# Side-chain changes in a minibinder against a MoaD/ThiS family protein

The target is a MoaD/ThiS family protein from Thermoprotei.

Target sequence: MRFCAELLGNLGRSTGGEVCVELEECVEVAEVVGRVLRALGIPLDPEELLVTGEEGEPLPAKVTTCQVGRVRIVRLYRGG

Starting binder: SNPNWYKEGPPEYARKIDRVREILEESGKETEDVLKLKALIEKFKKNPKEMTLEEYREMFELIVKFFEEEEEDS

The two are predicted to dock like this:
Amino acid sequence: MRFCAELLGNLGRSTGGEVCVELEECVEVAEVVGRVLRALGIPLDPEELLVTGEEGEPLPAKVTTCQVGRVRIVRLYRGG
Amino acid sequence: SNPNWYKEGPPEYARKIDRVREILEESGKETEDVLKLKALIEKFKKNPKEMTLEEYREMFELIVKFFEEEEEDS
Repeated sequence: MRFCAELLGNLGRSTGGEVCVELEECVEVAEVVGRVLRALGIPLDPEELLVTGEEGEPLPAKVTTCQVGRVRIVRLYRGG
Repeated sequence: SNPNWYKEGPPEYARKIDRVREILEESGKETEDVLKLKALIEKFKKNPKEMTLEEYREMFELIVKFFEEEEEDS
């Protein structure tokens, strides 16, 4: 099954804006997002990420890739 | 299943939205976009069950725009 993450803001500059992966089973979205970011070499604090559905709405706790096939991610940069 | 699950959102989402509010305050910016984003955040914090999908989309788009502008200014 295919799962895609749309990477917005400064995350998009290194990736072209979207990353898709093929999965053989349902996985928690938080786990897949972590895998993708590690594979891209992006050292991120989970507290710096906002992960949402396609409309920017909250996702259920422990949502899986069998429940949603696409998410949007923005990095909450705090400067400094 | 509850078709309005997004209106009850997980506490983690609420924490992230409050973090956006903090960053907006630290920026000191008072553009129309920032003021509109702050108003949407306040509505979410006061009455999350009243947020529509369109309002979530609008809030998210303003969040993305704000962080894109921060990068252009660097």

All structures and changes in binding described here are computed predictions, not measurements.

## Y13R + R19E + I23L + Y56F

The Y13R + R19E + I23L + Y56F variant is predicted to bind far less tightly than the starting design, the current lead. In the lead, binder Tyr13 lies against target Leu50 and Pro58 and hydrogen-bonds to the Gly56 backbone, while binder Arg19 forms a salt bridge with target Glu47. Binder Ile23 meets target Leu76 and Arg78, and binder Tyr56 meets target Glu57 and Pro58. The variant has no reliable pose. Placing charge on a nonpolar patch and reversing a salt-bridge partner are plausible but unseparated causes.

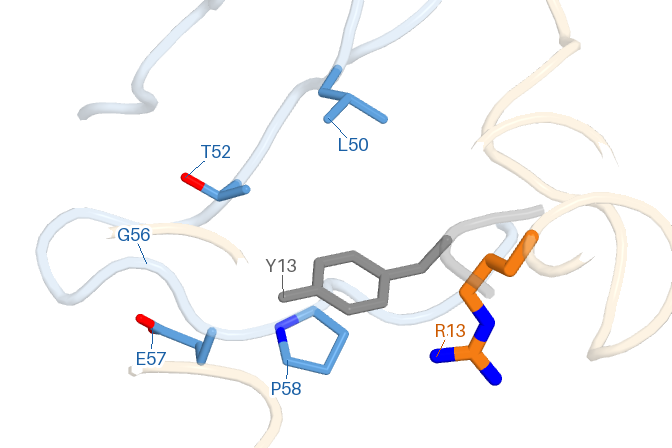
Y13R near target Leu50, Gly56 and Pro58, with the old side chain gray, the new one orange and target residues blue. Only one of the repeated predictions is pictured each time, with dashes for its possible hydrogen bonds; the discussion ignores those that don't recur across predictions.

## K16Y

The K16Y substitution is predicted to reduce affinity sharply. Binder Lys16 hydrogen-bonds to the backbone of target Pro46 and Leu49 and rests against Glu47, Leu50 and Leu76. Tyrosine keeps only the Leu50 and Leu76 contacts, and the pose shifts. A rigid ring probably cannot replace a flexible chain that delivers an amino group to backbone carbonyls.

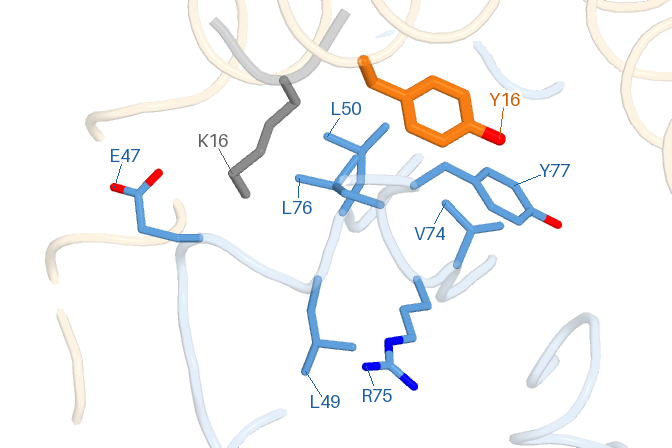
K16Y beside target Glu47, Leu49, Leu50 and Leu76.

## W5L + F60A

Together, W5L + F60A make the binder bind worse in the prediction. Binder Trp5 covers target Pro58, Leu59 and Pro60, whereas leucine finds no stable partner. Binder Phe60 sits among target Leu8, Leu50, Thr52, Gly56, Arg72 and Val74, whereas alanine only grazes Gly56. Either loss of aromatic surface could be responsible.

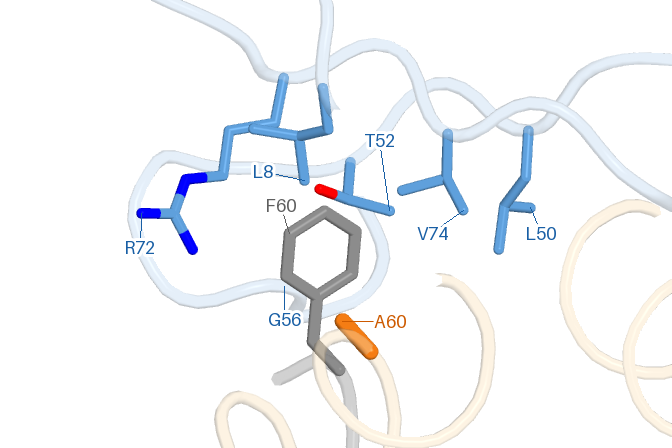
F60A among target Leu8, Leu50, Thr52, Gly56, Arg72 and Val74.

## I17V + R19A + E26G + F60W

For I17V + R19A + E26G + F60W, the expected result is worse binding. Binder Trp60 keeps the phenylalanine's contacts and adds target Ile73. Binder Ala19, however, gives up the salt bridge to target Glu47, and binder positions 17 and 26 lose their faint contacts with target Leu50 and Arg78, respectively. Glycine may also destabilize the first helix, so the tryptophan cannot be judged separately.

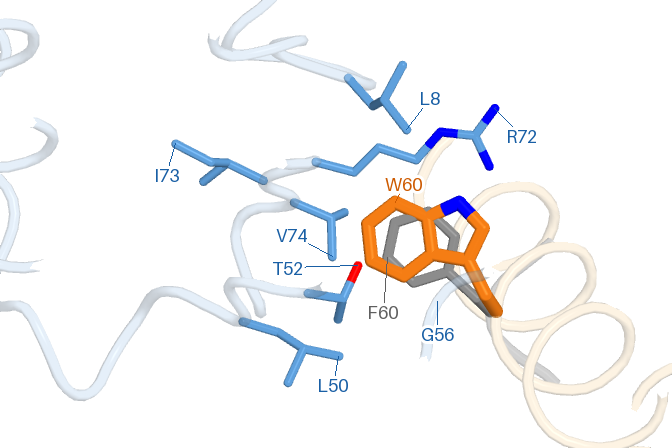
F60W among target Leu8, Leu50, Arg72, Ile73 and Val74.

## I23M

The I23M variant brings neither gain nor loss in predicted binding. Binder Ile23 touches target Leu76 and Arg78; methionine keeps Arg78 and trades Leu76 for Tyr77. Binder Trp5 also finds different target partners. One medium-sized nonpolar side chain apparently serves as well as the other here.

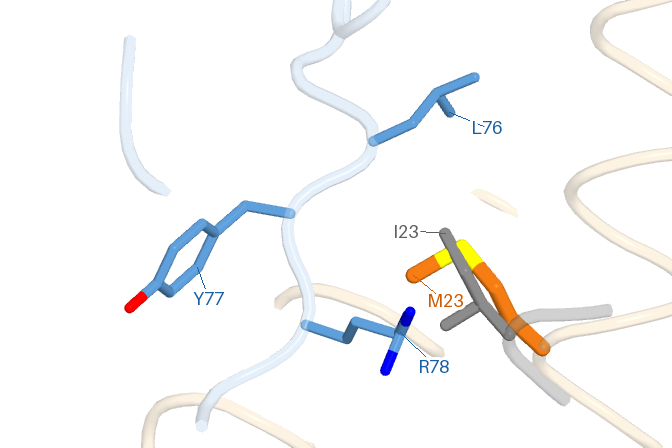
I23M beside target Leu76, Tyr77 and Arg78.

## R19E + R57E + V64A + E71L

For R19E + R57E + V64A + E71L, computed affinity declines steeply. No dependable pose emerges. The charge reversals fall at binder positions beside target Glu47 and Glu55, where repulsion is plausible. Alanine shortens binder Val64, which lies against target Leu8 and Val74. Leucine cannot reproduce binder Glu71's hydrogen bond to the target Asn10 backbone or its salt bridge with Arg13.

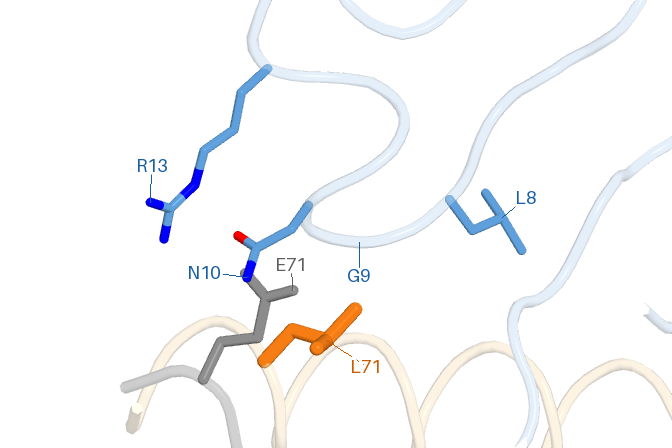
E71L near target Leu8, Gly9, Asn10 and Arg13.

## Y13F

Taken alone, Y13F is expected to bind about as tightly as the current lead. Binder Phe13 retains the packing against target Leu50 and Pro58 but lacks the hydroxyl that bonds to the Gly56 backbone. That hydrogen bond therefore seems dispensable.

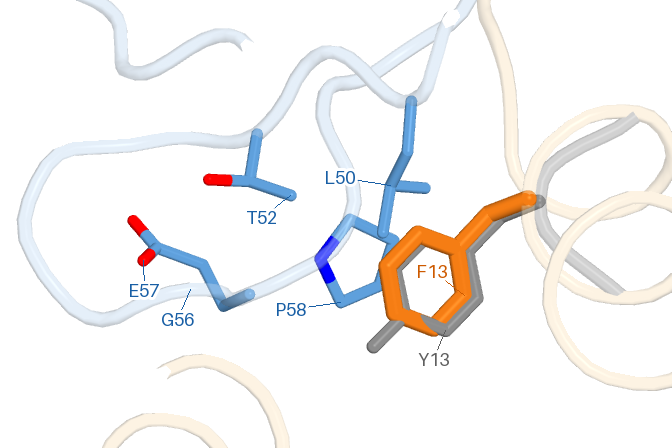
Y13F beside target Leu50, Gly56 and Pro58.

## Y6L + R19Q + F60Y + I63V

The Y6L + R19Q + F60Y + I63V combination lowers predicted affinity. Binder position 6 leaves target Glu57 for Ala30 and Val51, and binder Gln19 only brushes its former salt-bridge partner, target Glu47. Binder Tyr60 loses target Leu50 and Val74, while binder Val63 gives up a marginal Leu50 contact. Thinner coverage of these nonpolar residues may contribute, although no change is isolated.

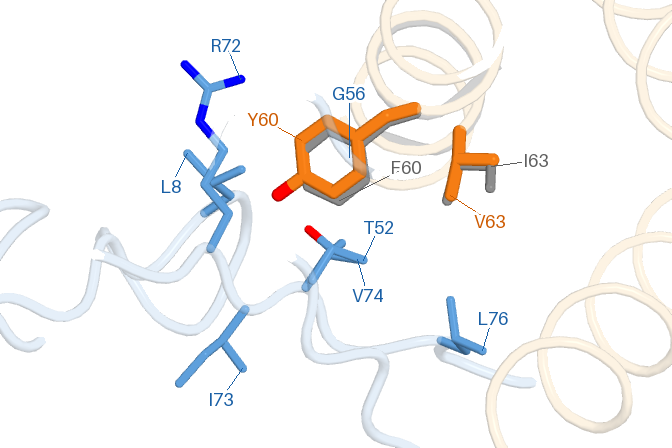
F60Y and I63V near target Leu8, Thr52, Arg72, Val74 and Leu76.

## Y13I

Y13I makes the binder bind worse in the model. Binder Ile13 still reaches target Leu50 and Pro58, but loses the Gly56 hydrogen bond. Elsewhere, binder Pro10 leaves target Leu59, and binder Arg57 loses its backbone bond to target Glu55. Since phenylalanine is tolerated without a hydroxyl, the flat ring is probably what matters.

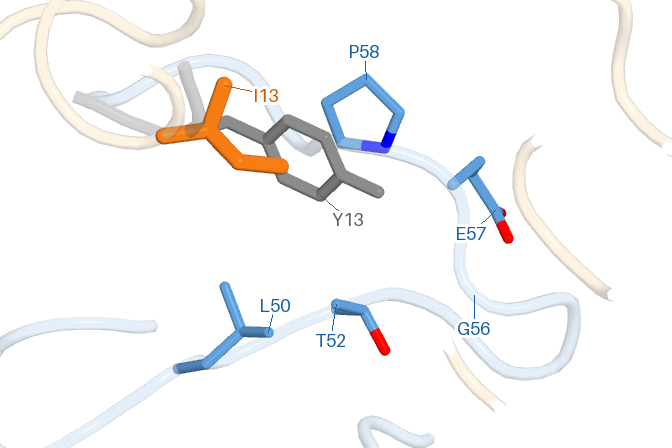
Y13I beside target Leu50, Gly56 and Pro58.

## Y6F + K16S + I17A + I23V

Y6F + K16S + I17A + I23V gives worse predicted binding. Binder Ser16 keeps the Leu49 backbone bond and Leu50 contact on the target but no longer reaches Pro46, Glu47 or Leu76. Binder Val23 scarcely meets target Leu76, Phe6 leaves target Glu57, and Ala17 makes no lasting contact. The result fits a need for lysine's reach, without proving it.

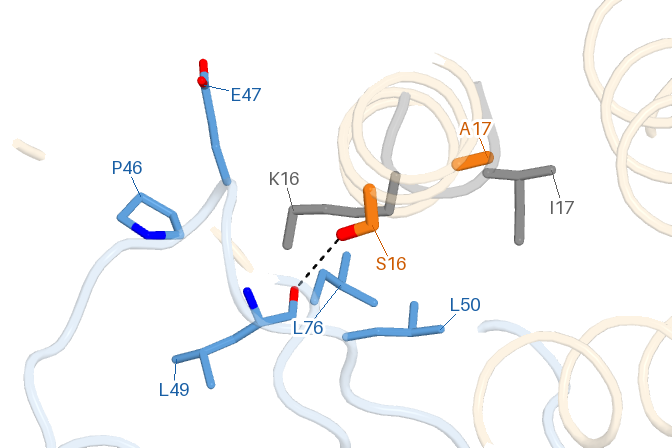
K16S and I17A near target Pro46, Glu47, Leu49, Leu50 and Leu76.

## V20H + L53V + Y56F + I63T

The V20H + L53V + Y56F + I63T variant is dropped, with far weaker predicted binding. Binder His20 still meets target Leu76, and binder Phe56 adds target Gly56 to its contacts. Binder Val53 loses target Glu57, Thr63 only grazes target Leu76, and Phe60 loses target Leu50. These modest differences hardly explain so large a decline; polar groups at positions 20 and 63 may suit their greasy surroundings poorly.

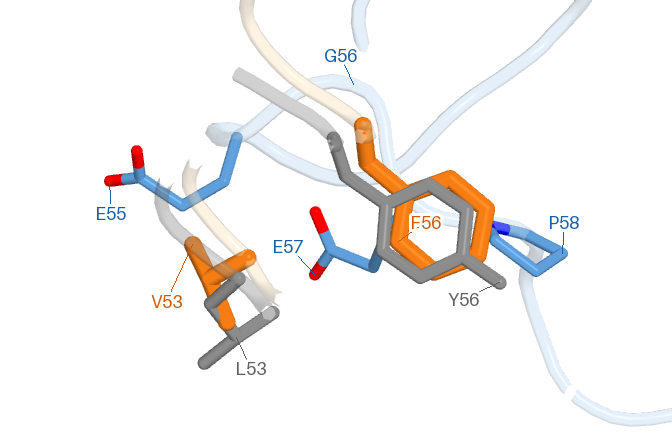
Y56F and L53V beside target Glu55, Gly56, Glu57 and Pro58.

## F60H + E71Y

For F60H + E71Y, modelled affinity holds steady. Binder His60 loses target Leu8 and Leu50 but gains a hydrogen bond to Thr52. Binder Tyr71 rests on target Asn10 and Arg13 in place of glutamate's hydrogen bond and salt bridge. Each site may be exchanging one useful interaction for another, or the two changes may offset each other.

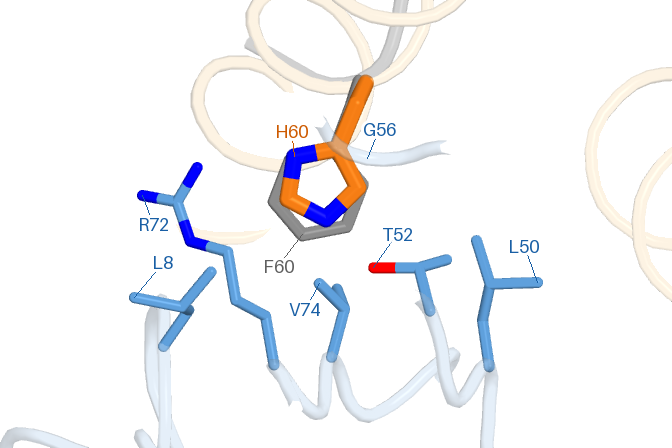
F60H among target Leu8, Leu50, Thr52, Gly56, Arg72 and Val74.

## P10S + R19L

The P10S + R19L variant roughly matches the current lead in predicted affinity. Binder Ser10 only skims target Leu59, on which proline rests. Binder Leu19 abandons the salt bridge to target Glu47 and settles against Leu76. Nonpolar contact, with relief from the like charge of target Arg78, may compensate for the lost ion pair.

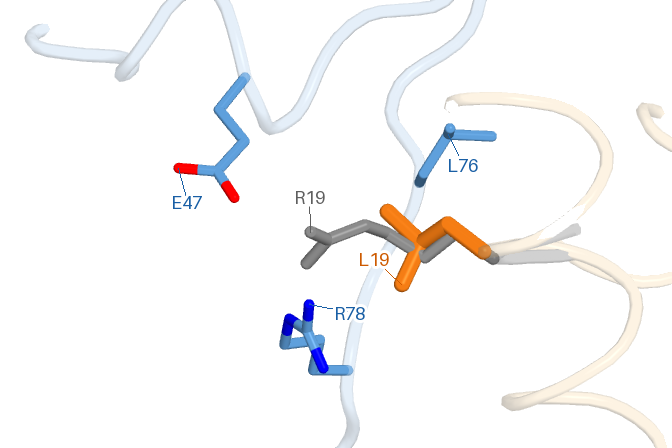
R19L beside target Glu47, Leu76 and Arg78.

## K38R + F67M

The K38R + F67M pair enhances predicted affinity and becomes the current lead. Binder position 38, in the second helix, has no persistent target contact with either side chain. Binder Met67 keeps phenylalanine's contacts with target Leu76 and Tyr77 and adds Val74, perhaps because a flexible chain follows the surface more closely. Its location makes F67M the likelier contributor, though it is not tested alone.

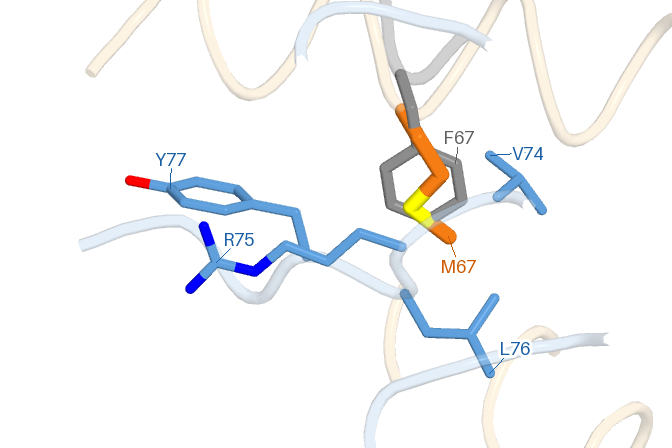
F67M beside target Val74, Arg75, Leu76 and Tyr77.

## Y6P

Y6P leaves predicted binding essentially unchanged and is not adopted. In the current lead, binder Tyr6 touches target Glu57 and Pro58, whereas proline makes no consistent contact. This part of the binder's N-terminal loop seems to contribute little.

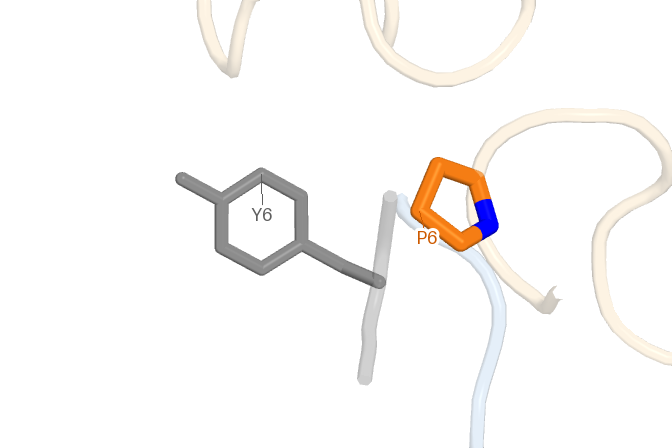
Y6P with the old binder laid onto the new pose and no target residue close enough to be drawn.

## Y6P + Y13F + R19L + R57G

Y6P + Y13F + R19L + R57G is predicted to bind better, and all four changes enter the current lead. Binder Pro6 now meets target Pro46, and binder Phe13 adds target Thr52 to Leu50 and Pro58. Binder Arg19, which in the previous lead has no salt bridge and sits near target Arg78, becomes a lightly contacting leucine, plausibly removing repulsion. Binder Gly57 keeps the backbone hydrogen bond to target Glu55, which needs no side chain.

New salt bridges join binder Glu61 to target Arg72 and binder Glu68 to target Arg13, and binder Glu8 forms a backbone bond with target Ala61. The gain cannot be assigned to a single change.

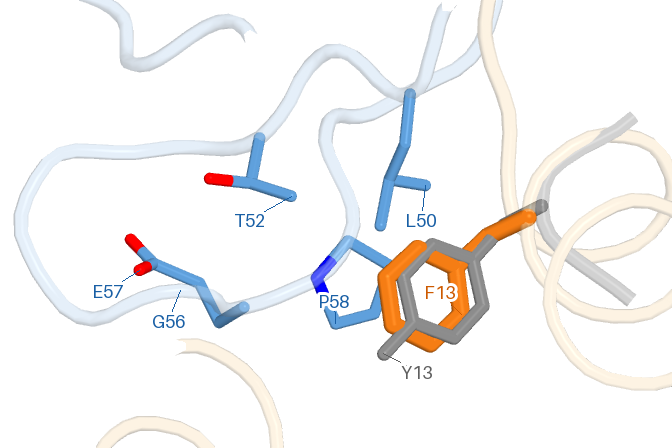
Y13F beside target Leu50, Thr52 and Pro58.

## F13Y

The F13Y reversion gives no predicted gain or loss, so phenylalanine stays. Binder Tyr13 keeps target Leu50 and Pro58, loses Thr52 and does not recover the Gly56 hydrogen bond. Again the ring appears sufficient, and Y13F is unlikely to account for the preceding gain.

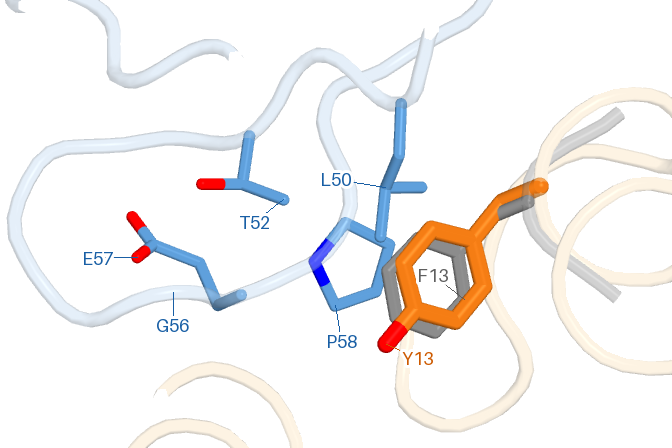
F13Y beside target Leu50, Thr52, Gly56 and Pro58.

## Y56H

With Y56H, computed affinity improves, and the variant becomes the current lead. Binder His56 keeps target Glu57 and Pro58 but loses Gly56, while binder Trp5 gains target Leu59, Pro60 and Gln67. The local contacts do not explain the improvement. A smaller polar ring may suit the neighboring glutamate or let the binder's loop settle differently.

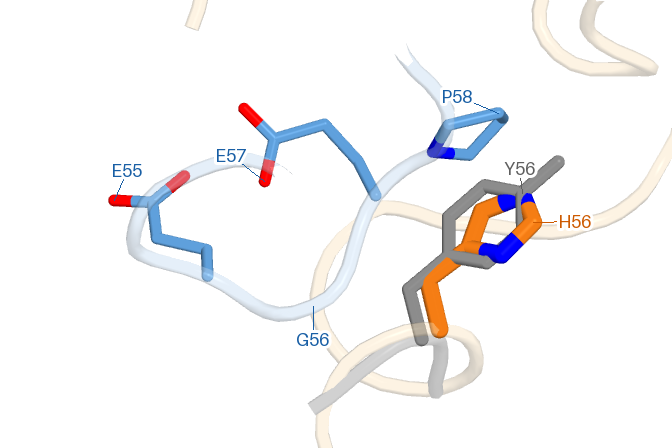
Y56H beside target Glu55, Gly56, Glu57 and Pro58.

## I23M + E26R

The I23M + E26R variant is predicted to bind less tightly than the current lead. Binder Met23 moves from target Arg78 to Tyr77. Binder Arg26 loses glutamate's salt bridge to target Arg78 and finds no replacement, and the bridge from binder Glu22 to that arginine also disappears. Because I23M is modelled as neutral in the starting design, the charge reversal is the likelier cause.

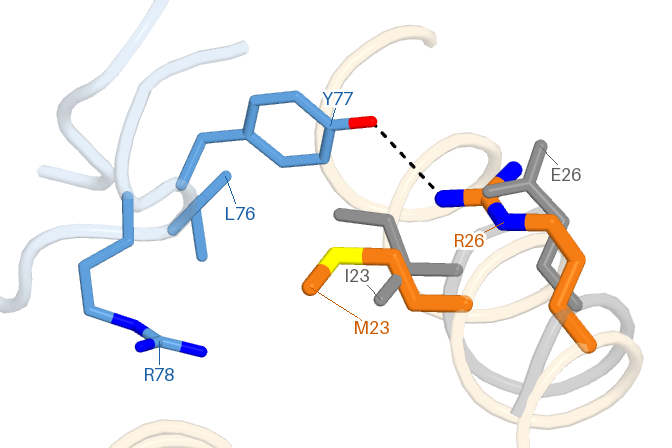
I23M and E26R near target Leu76, Tyr77 and Arg78.

## The final design

The best design carries Y6P, Y13F, R19L, K38R, Y56H, R57G and F67M. It has a confidently modelled interface and is predicted to bind far better than the starting design.

Final sequence: SNPNWPKEGPPEFARKIDLVREILEESGKETEDVLKLRALIEKFKKNPKEMTLEEHGEMFELIVKFMEEEEEDS

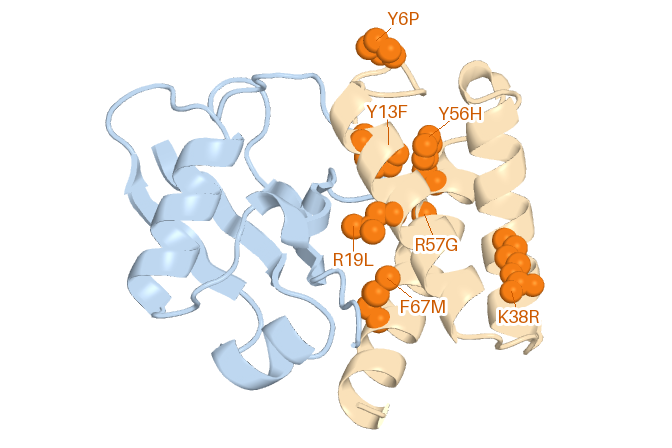
The final complex, with the target pale blue, the binder pale orange and side chains that differ from the start as orange spheres.

## What the target wants from a binder

The predictions favor covering the target's nonpolar surface at Leu8, Leu50, Pro58, Val74 and Leu76 from the binder's first and third helices. The clearest preferences are lysine at binder position 16, reaching the backbone of target Pro46 and Leu49, and an aromatic ring at 13, with or without a hydroxyl. Binder Phe60 makes broad central contact, although histidine is tolerated there alongside E71Y. Nonpolar side chains at binder positions 20, 23, 63 and 64 complete this surface, and Trp5 lies over target Leu59 and Pro60.

Histidine is favored over tyrosine at binder position 56, while Leu19, Gly57 and Met67 have support only in combination. Around the rim, binder glutamates complement target arginines: Glu22 and Glu26 pair with Arg78, Glu61 with Arg72, Glu68 and Glu72 with Arg13, and Glu71 with Arg75.

The predictions argue most directly against tyrosine at binder position 16 and isoleucine at 13. Combined changes also caution against arginine at 13 or 26, glutamate at 19 or 57, polar residues at 20 and 63, and shrinking the side chains at 5, 16 and 64 or cutting 60 back to alanine.